The target is an SH3b domain-containing protein from Actinoplanes: MAAAVFVVPDAALAAGNNSISGTTNTNGTARQGALRHKTDTSAIKVNLQNNISDGLCLEFRNASTGATIGKEVCWYRGETGAHIIANSAGKQDFYIVFWPEDYTTGNRDRDFSGIAYY

The starting binder is a nanobody (VHH): QVQLQESGGGLVQAGGSLRLSCAASRSISAFDELNWYRQPPGMQRELVATIARGGSTNYADSVKGRFTISRDRARNTVYLQMNSLKPEDTGVYYCNAFARWVLWNLEENYWGQGTQVTVSS

In silico complex, binder last:
Amino acid sequence: MAAAVFVVPDAALAAGNNSISGTTNTNGTARQGALRHKTDTSAIKVNLQNNISDGLCLEFRNASTGATIGKEVCWYRGETGAHIIANSAGKQDFYIVFWPEDYTTGNRDRDFSGIAYY
Amino acid sequence: QVQLQESGGGLVQAGGSLRLSCAASRSISAFDELNWYRQPPGMQRELVATIARGGSTNYADSVKGRFTISRDRARNTVYLQMNSLKPEDTGVYYCNAFARWVLWNLEENYWGQGTQVTVSS
């Protein structure tokens, strides 16, 4: 039985869609998640709660232009916890794009999950 | 915003060897290709070696069998081992990281500042 780690979100987080999950590709190529909406200028943070992937790197990218929002963050295989992507970022639609930190291990296409605050 | 920093250049006699390094400010797993280019004196920049995300390599014909591209994920570094150097290998060597984002039809190219390699006869 895994206990969920509750993190109090920053003020004005978007309602209803702050969970993230995915599976990294074994060939190391990036994937993108669902379209998401940032409705205020608050910080962006990700608290990774489970990571059974070959490590995880991710970026937030503007949905229309692909411009990076904030910085890349990475976790090594099995690592969890919070990273700040941006101390503030403007209202915009975006995708989270992600890939394995260590794609050299091959057949390790595994799940991760956590909470994004935006 | 990716910073690439080359090192390892210098003066070497023909037949000698050098190892170039390129340290990246973010995970090299982010890129589809990591490349070395060179610019010989008075000439245009030319591709020397490529290592793709999956590990496959490609080389210019003029360096095949003499140069080896490799990477070290833990150090976020790509290398060029240059053996059996010739005077025509003289030039400024540039590290390049390339990613293509199909969703946005976007190509990202990041370049280092270059390191001089001079091969004396």
């Amino acid at each position: 039985m895994a206990a969920a780690v509750f993190v109090v979100p920053d003020a004005a987080l978007a309602a209803g869609n702050n969970s993230i999950s995915g599976t990294t590709n074994t060939n190391g190529t990036a994937r993108q998640g669902a379209l998401r909406h940032k409705t205020d200028t608050s910080a962006i943070k990700v608290n990774l709660q489970n990571n059974i992937s070959d490590g995880l790197c991710l970026e937030f990218r503007n949905a229309s232009t692909g411009a990076t929002i904030g910085k890349e963050v990475c976790w090594y295989r099995g690592e969890t916890g919070a990273h700040i992507i941006a101390n503030s970022a403007g209202k915009q639609d975006f995708y989270i794009v992600f890939w394995p930190e260590d794609y050299t291990t091959g057949n390790r296409d595994r799940d991760f999950s956590g909470i994004a605050y935006y | 915003q990716v910073q690439l920093q080359e090192s390892g250049g210098g003066l070497v006699q023909a037949g000698g060897s050098l190892r170039l390094s390129c340290a990246a400010s973010r995970s090299i797993s982010a890129f589809d290709e990591l490349n070395w280019y060179r610019q010989p004196p008075g000439m245009q920049r030319e591709l020397v070696a490529t290592i793709a995300r999956g590990g496959s390599t490609n080389y210019a014909d003029s360096v095949k069998g003499r140069f080896t591209i490799s990477r070290d994920r833990a150090r976020n570094t790509v290398y060029l081992q240059m053996n059996s150097l010739k005077p025509e290998d003289t030039g400024v060597y540039y590290c390049n990281a390339f990613a293509r984002w199909v969703l946005w039809n976007l190509e990202e190219n990041y370049w280092g500042q270059g390191t001089q390699v001079t091969v004396s006869s």

The site spans several target strands and their loops. Trp99, Val97 and Tyr95 offer nonpolar surface, Glu59, Arg61 and Glu72 form a charged cluster, and one loop carries the acidic Glu101 and Asp102. All structures and outcomes here come from computation, not measurement.

Residues are numbered sequentially along each chain, not by an antibody scheme. Each candidate alters the binder and is compared with the parent sequence, the best design so far.

## Candidate 1: Ser27

Problem: In CDR1, Ser27 hydrogen-bonds through its backbone to target Glu72. What does threonine in its place do?

Solution: The prediction is about level, and the parent sequence stays. Threonine keeps the bond and touches target Cys74, apparently to little effect.

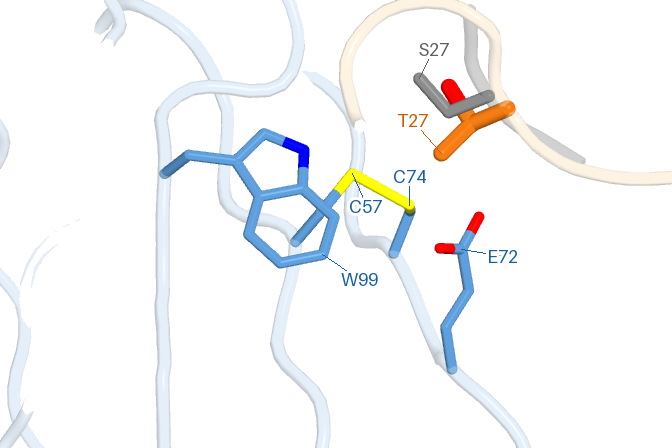
Threonine (orange) in place of Ser27 (gray), with target Glu72, Cys74 and Trp99 (blue). These views use one predicted model apiece and draw its polar contacts as dashes; the text counts only contacts that most of the models share.

## Candidate 2: Glu108

Problem: Glu108 in CDR3 forms a salt bridge with target Arg61. How does tyrosine fare here?

Solution: It comes out far behind in the prediction, with no reliable binding pose. Arg61 probably needs the negative partner that tyrosine removes.

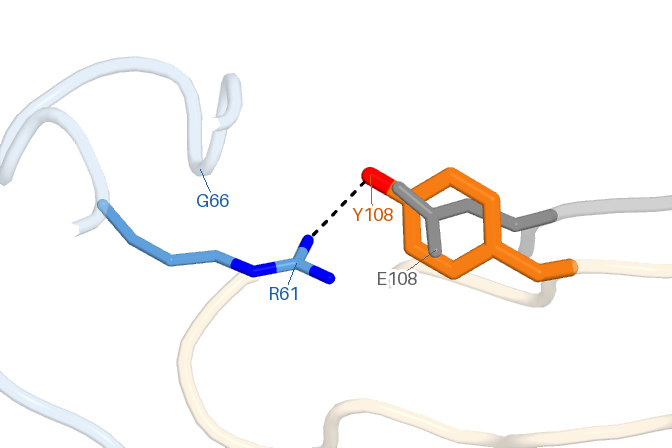
Tyrosine in place of Glu108, with target Arg61 and Gly66.

## Candidate 3: Leu103

Problem: Leu103 in CDR3 rests against target Tyr95. What happens with glutamine in its place?

Solution: The modelled interaction hardly changes, so leucine stays. Glutamine trades that packing for a hydrogen bond to target Gln32, while binder Trp104 loses its bond to target Asn62. Gains and losses may cancel.

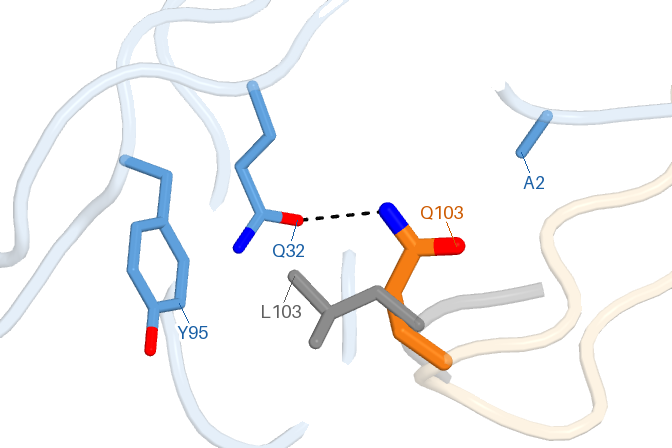
Glutamine in place of Leu103, with target Gln32 and Tyr95.

## Candidate 4: Leu106

Problem: What about glutamine in place of Leu106, a CDR3 residue lying against target Gly66?

Solution: The modelled interaction gets weaker. Glutamine hydrogen-bonds to the backbone of target Thr65, and binder Ser29 gains a backbone bond to target Trp99, but these seemingly fail to repay the lost nonpolar contact.

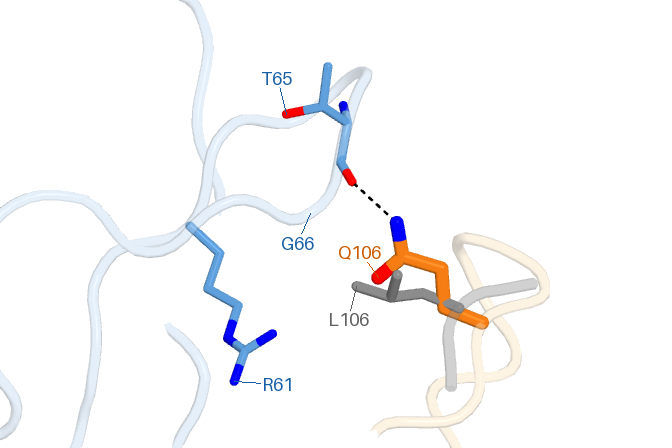
Glutamine in place of Leu106, with target Thr65 and Gly66.

## Candidate 5: Ala30

Problem: The binder's Ala30, in CDR1, touches target Trp99. How does methionine compare?

Solution: Methionine comes out behind in the prediction. It still touches Trp99, but binder Arg73 no longer packs against target Asp102. A longer uncharged chain may suit the nearby charged cluster poorly.

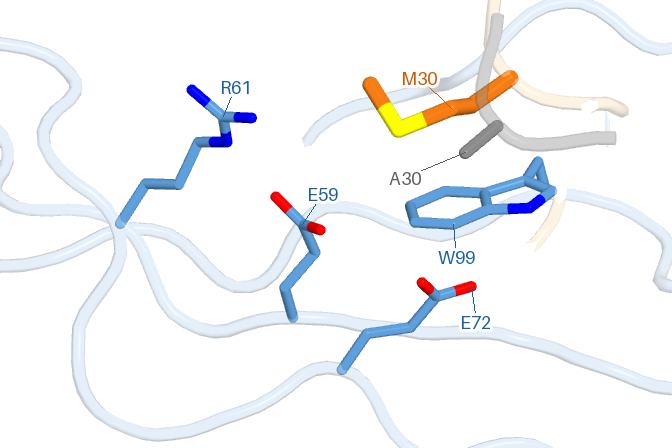
Methionine in place of Ala30, with target Glu59, Arg61, Glu72 and Trp99.

## Candidate 6: Ser29

Problem: Ser29 in CDR1 hydrogen-bonds to target Trp99. What does asparagine in its place bring?

Solution: The modelled interaction weakens, and the pose becomes uncertain. Asparagine is also polar, but the bond may depend on serine's shorter reach.

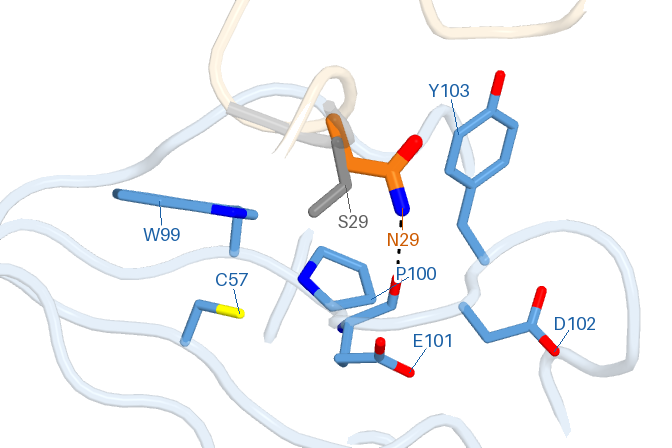
Asparagine in place of Ser29, with target Trp99, Pro100 and Glu101.

## Candidate 7: Ile28

Problem: Ile28 in CDR1 makes no consistent target contact. Does leucine in its place matter?

Solution: This candidate comes out ahead in the prediction and becomes the parent sequence. Leucine makes no consistent contact either, but binder Trp104 now touches target Val97. The effect is presumably indirect, perhaps through loop shape.

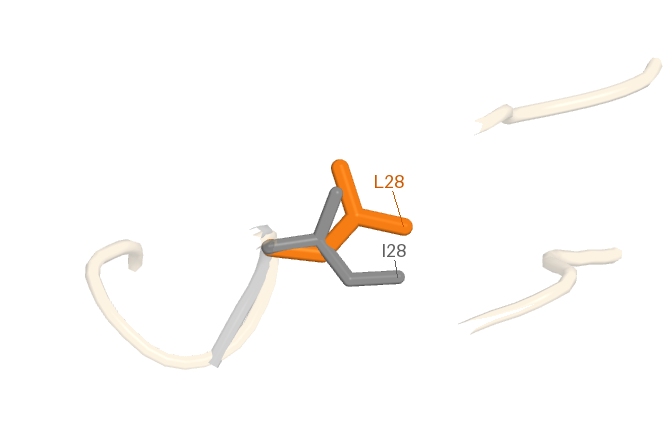
Leucine in place of Ile28, with no target residue close enough to draw.

## Candidate 8: Ser56

Problem: Ser56 in CDR2 has no lasting contact with the target. What does threonine do here?

Solution: The prediction is essentially unchanged, and serine stays. Threonine does not engage the target either, which probably explains the tie.

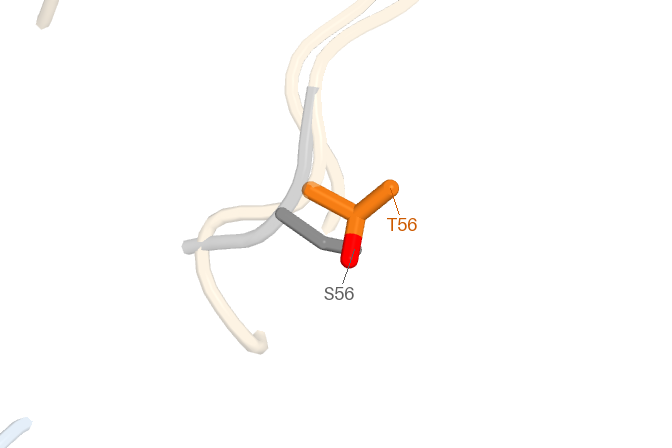
Threonine in place of Ser56, with no target residue nearby.

## Candidate 9: Arg26

Problem: Arg26 in CDR1 forms salt bridges with target Glu59 and Glu72, close to the like-charged target Arg61. What follows with leucine in its place?

Solution: The modelled interaction gets much weaker, and no dependable pose emerges. Losing the attraction to both glutamates likely outweighs any relief from repulsion.

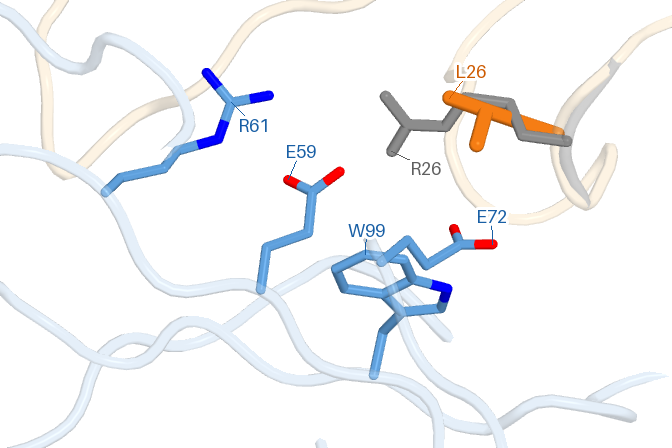
Leucine in place of Arg26, laid onto the parent's pose, with target Glu59, Arg61 and Glu72.

## Candidate 10: Trp104

Problem: Trp104 in CDR3 lies against target Arg61, Ala63, Thr65, Gly66 and Val97, and hydrogen-bonds to the target backbone at Asn62 and Ala63. How does leucine compare?

Solution: Leucine falls far behind in the prediction, and the binder cannot be placed with confidence. Hydrophobicity alone probably cannot replace tryptophan's broad ring and hydrogen-bonding nitrogen.

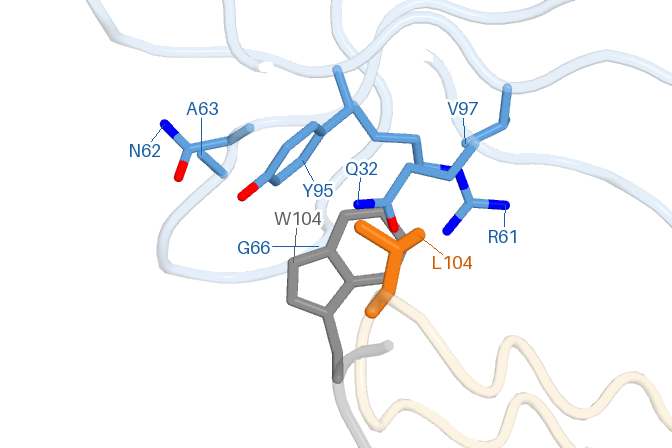
Leucine in place of Trp104, with target Arg61, Asn62, Ala63 and Val97.

## Candidate 11: Ala30

Problem: What about tyrosine in place of the binder's Ala30, against target Trp99?

Solution: The modelled interaction is much weaker. Tyrosine keeps that contact and hydrogen-bonds to target Arg61, but binder Arg73 loses its salt bridge to target Glu101, and binder Arg53 leaves target Tyr103. The bulky ring may disturb the fit elsewhere.

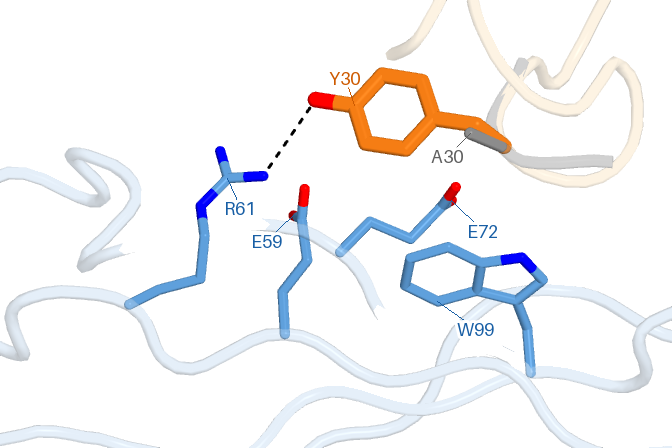
Tyrosine in place of Ala30, with target Glu59, Arg61, Glu72 and Trp99.

## Candidate 12: Ala30, Ser56 and Arg100

Problem: This candidate has lysine in place of Ala30, threonine in place of Ser56 and serine in place of CDR3's Arg100. Of the old residues, only Ala30 consistently touches the target, at Trp99. What do the substitutions do together?

Solution: They come out ahead in the prediction, and all three enter the parent sequence. Lys30 keeps the Trp99 contact and forms salt bridges with target Glu59 and Glu72, though near target Arg61. Binder Arg26 gives up Glu59, binder Ser27 gains a hydrogen bond to target Glu101, and Thr56 and Ser100 make no regular contact. Lysine's charge plausibly helps, but this comparison cannot assign credit.

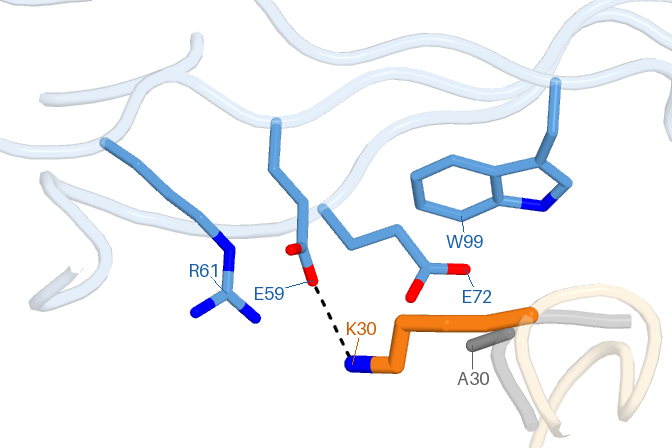
Lysine in place of Ala30, with target Glu59, Arg61, Glu72 and Trp99.

## Candidate 13: Lys30

Problem: Lys30 pairs with target Glu59 and Glu72 and touches Trp99. What happens with alanine back in its place?

Solution: The modelled interaction gets weaker, so lysine stays. Alanine touches only Trp99, binder Arg26 returns to Glu59, and binder Ser27 swaps target Glu101 for Glu72. This isolates a benefit from lysine, probably its charge on a slim, flexible chain.

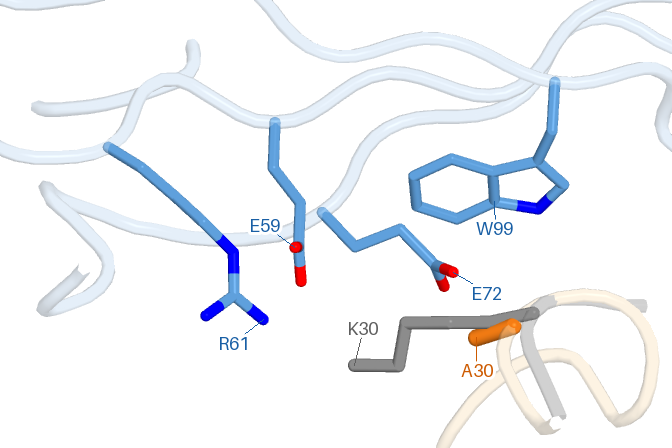
Alanine in place of Lys30, with target Glu59, Arg61, Glu72 and Trp99.

## Candidate 14: Ala99

Problem: Ala99 in CDR3 has no persistent target contact. How does valine fare in its place?

Solution: Valine comes out ahead in the prediction and joins the parent sequence. It has no persistent contact either, so the contacts leave this gain unexplained.

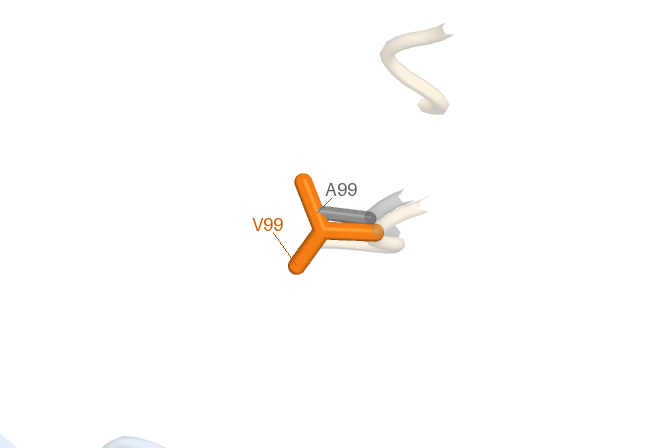
Valine in place of Ala99, with no target residue nearby.

## Candidate 15: Trp104

Problem: Trp104 still lies against target Arg61, Val97 and the loop around Ala63, bonding to the backbone there. What does glutamine do in its place?

Solution: The prediction puts it far behind, without a trustworthy pose. Since neither polar glutamine nor nonpolar leucine serves, the large aromatic ring probably matters.

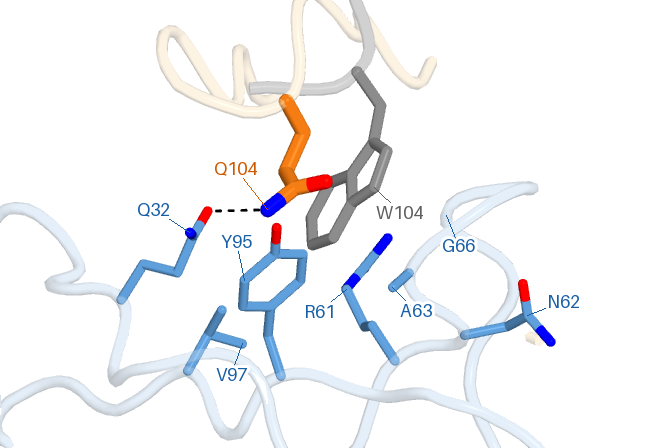
Glutamine in place of Trp104, with target Arg61, Asn62, Ala63 and Val97.

## Candidate 16: Lys30, Arg53 and Leu103

Problem: Lys30 pairs with target Glu59 and Glu72. Arg53 in CDR2 bonds to the backbone of target Gly28 and touches Thr29 and Tyr103, while binder Leu103 meets target Gln32 and Tyr95. What comes of threonine in place of Lys30, alanine in place of Arg53 and phenylalanine in place of Leu103?

Solution: The modelled interaction gets much weaker, and the pose shifts. Thr30 touches only target Trp99, Ala53 disengages, and Phe103 keeps only Tyr95. Binder Arg26 takes over both glutamates. The lost lysine and arginine contacts may contribute, but no single substitution can be blamed.

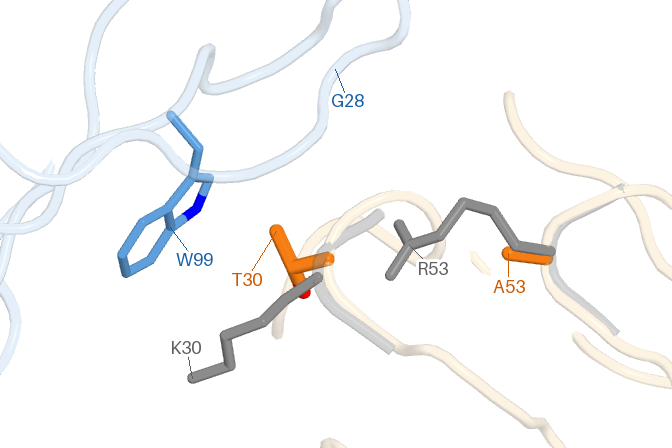
Threonine in place of Lys30 and alanine in place of Arg53, with the parent laid onto the new pose, beside target Gly28 and Trp99.

## What this target wants

The best design comes out far ahead of the start in the prediction, with a confidently modelled interface. It carries Leu28, Lys30, Thr56, Val99 and Ser100: QVQLQESGGGLVQAGGSLRLSCAASRSLSKFDELNWYRQPPGMQRELVATIARGGTTNYADSVKGRFTISRDRARNTVYLQMNSLKPEDTGVYYCNAFVSWVLWNLEENYWGQGTQVTVSS

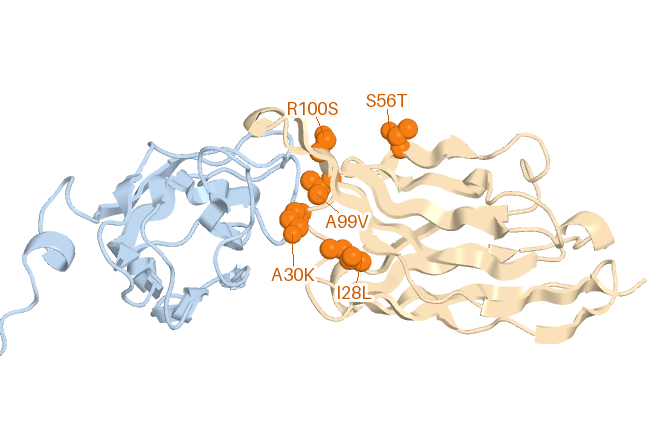
The final complex, with the target pale blue, the binder pale orange and the substituted side chains as orange spheres.

The predictions favor matched charges: binder Lys30 facing target Glu59 and Glu72, and binder Glu108 facing target Arg61. They also favor arginine at 26, though that was tested only before Lys30 took over its salt bridges. In CDR3 they favor tryptophan at 104 and nonpolar leucine at 106, and in CDR1 a small serine at 29 to bond with target Trp99. Binder Arg53, Arg73 and Trp101 also carry the interface, but none was changed alone.

Leu28 and Val99 improve predicted binding without steady contacts, so positions behind the interface deserve attention too. Thr56 and Ser100 have no demonstrated benefit of their own.

The predictions argue against shrinking Trp104, removing the charged partners of the target's cluster, or placing a large uncharged residue at binder position 30. A new hydrogen bond is no assurance of a gain when it costs existing packing or a salt bridge.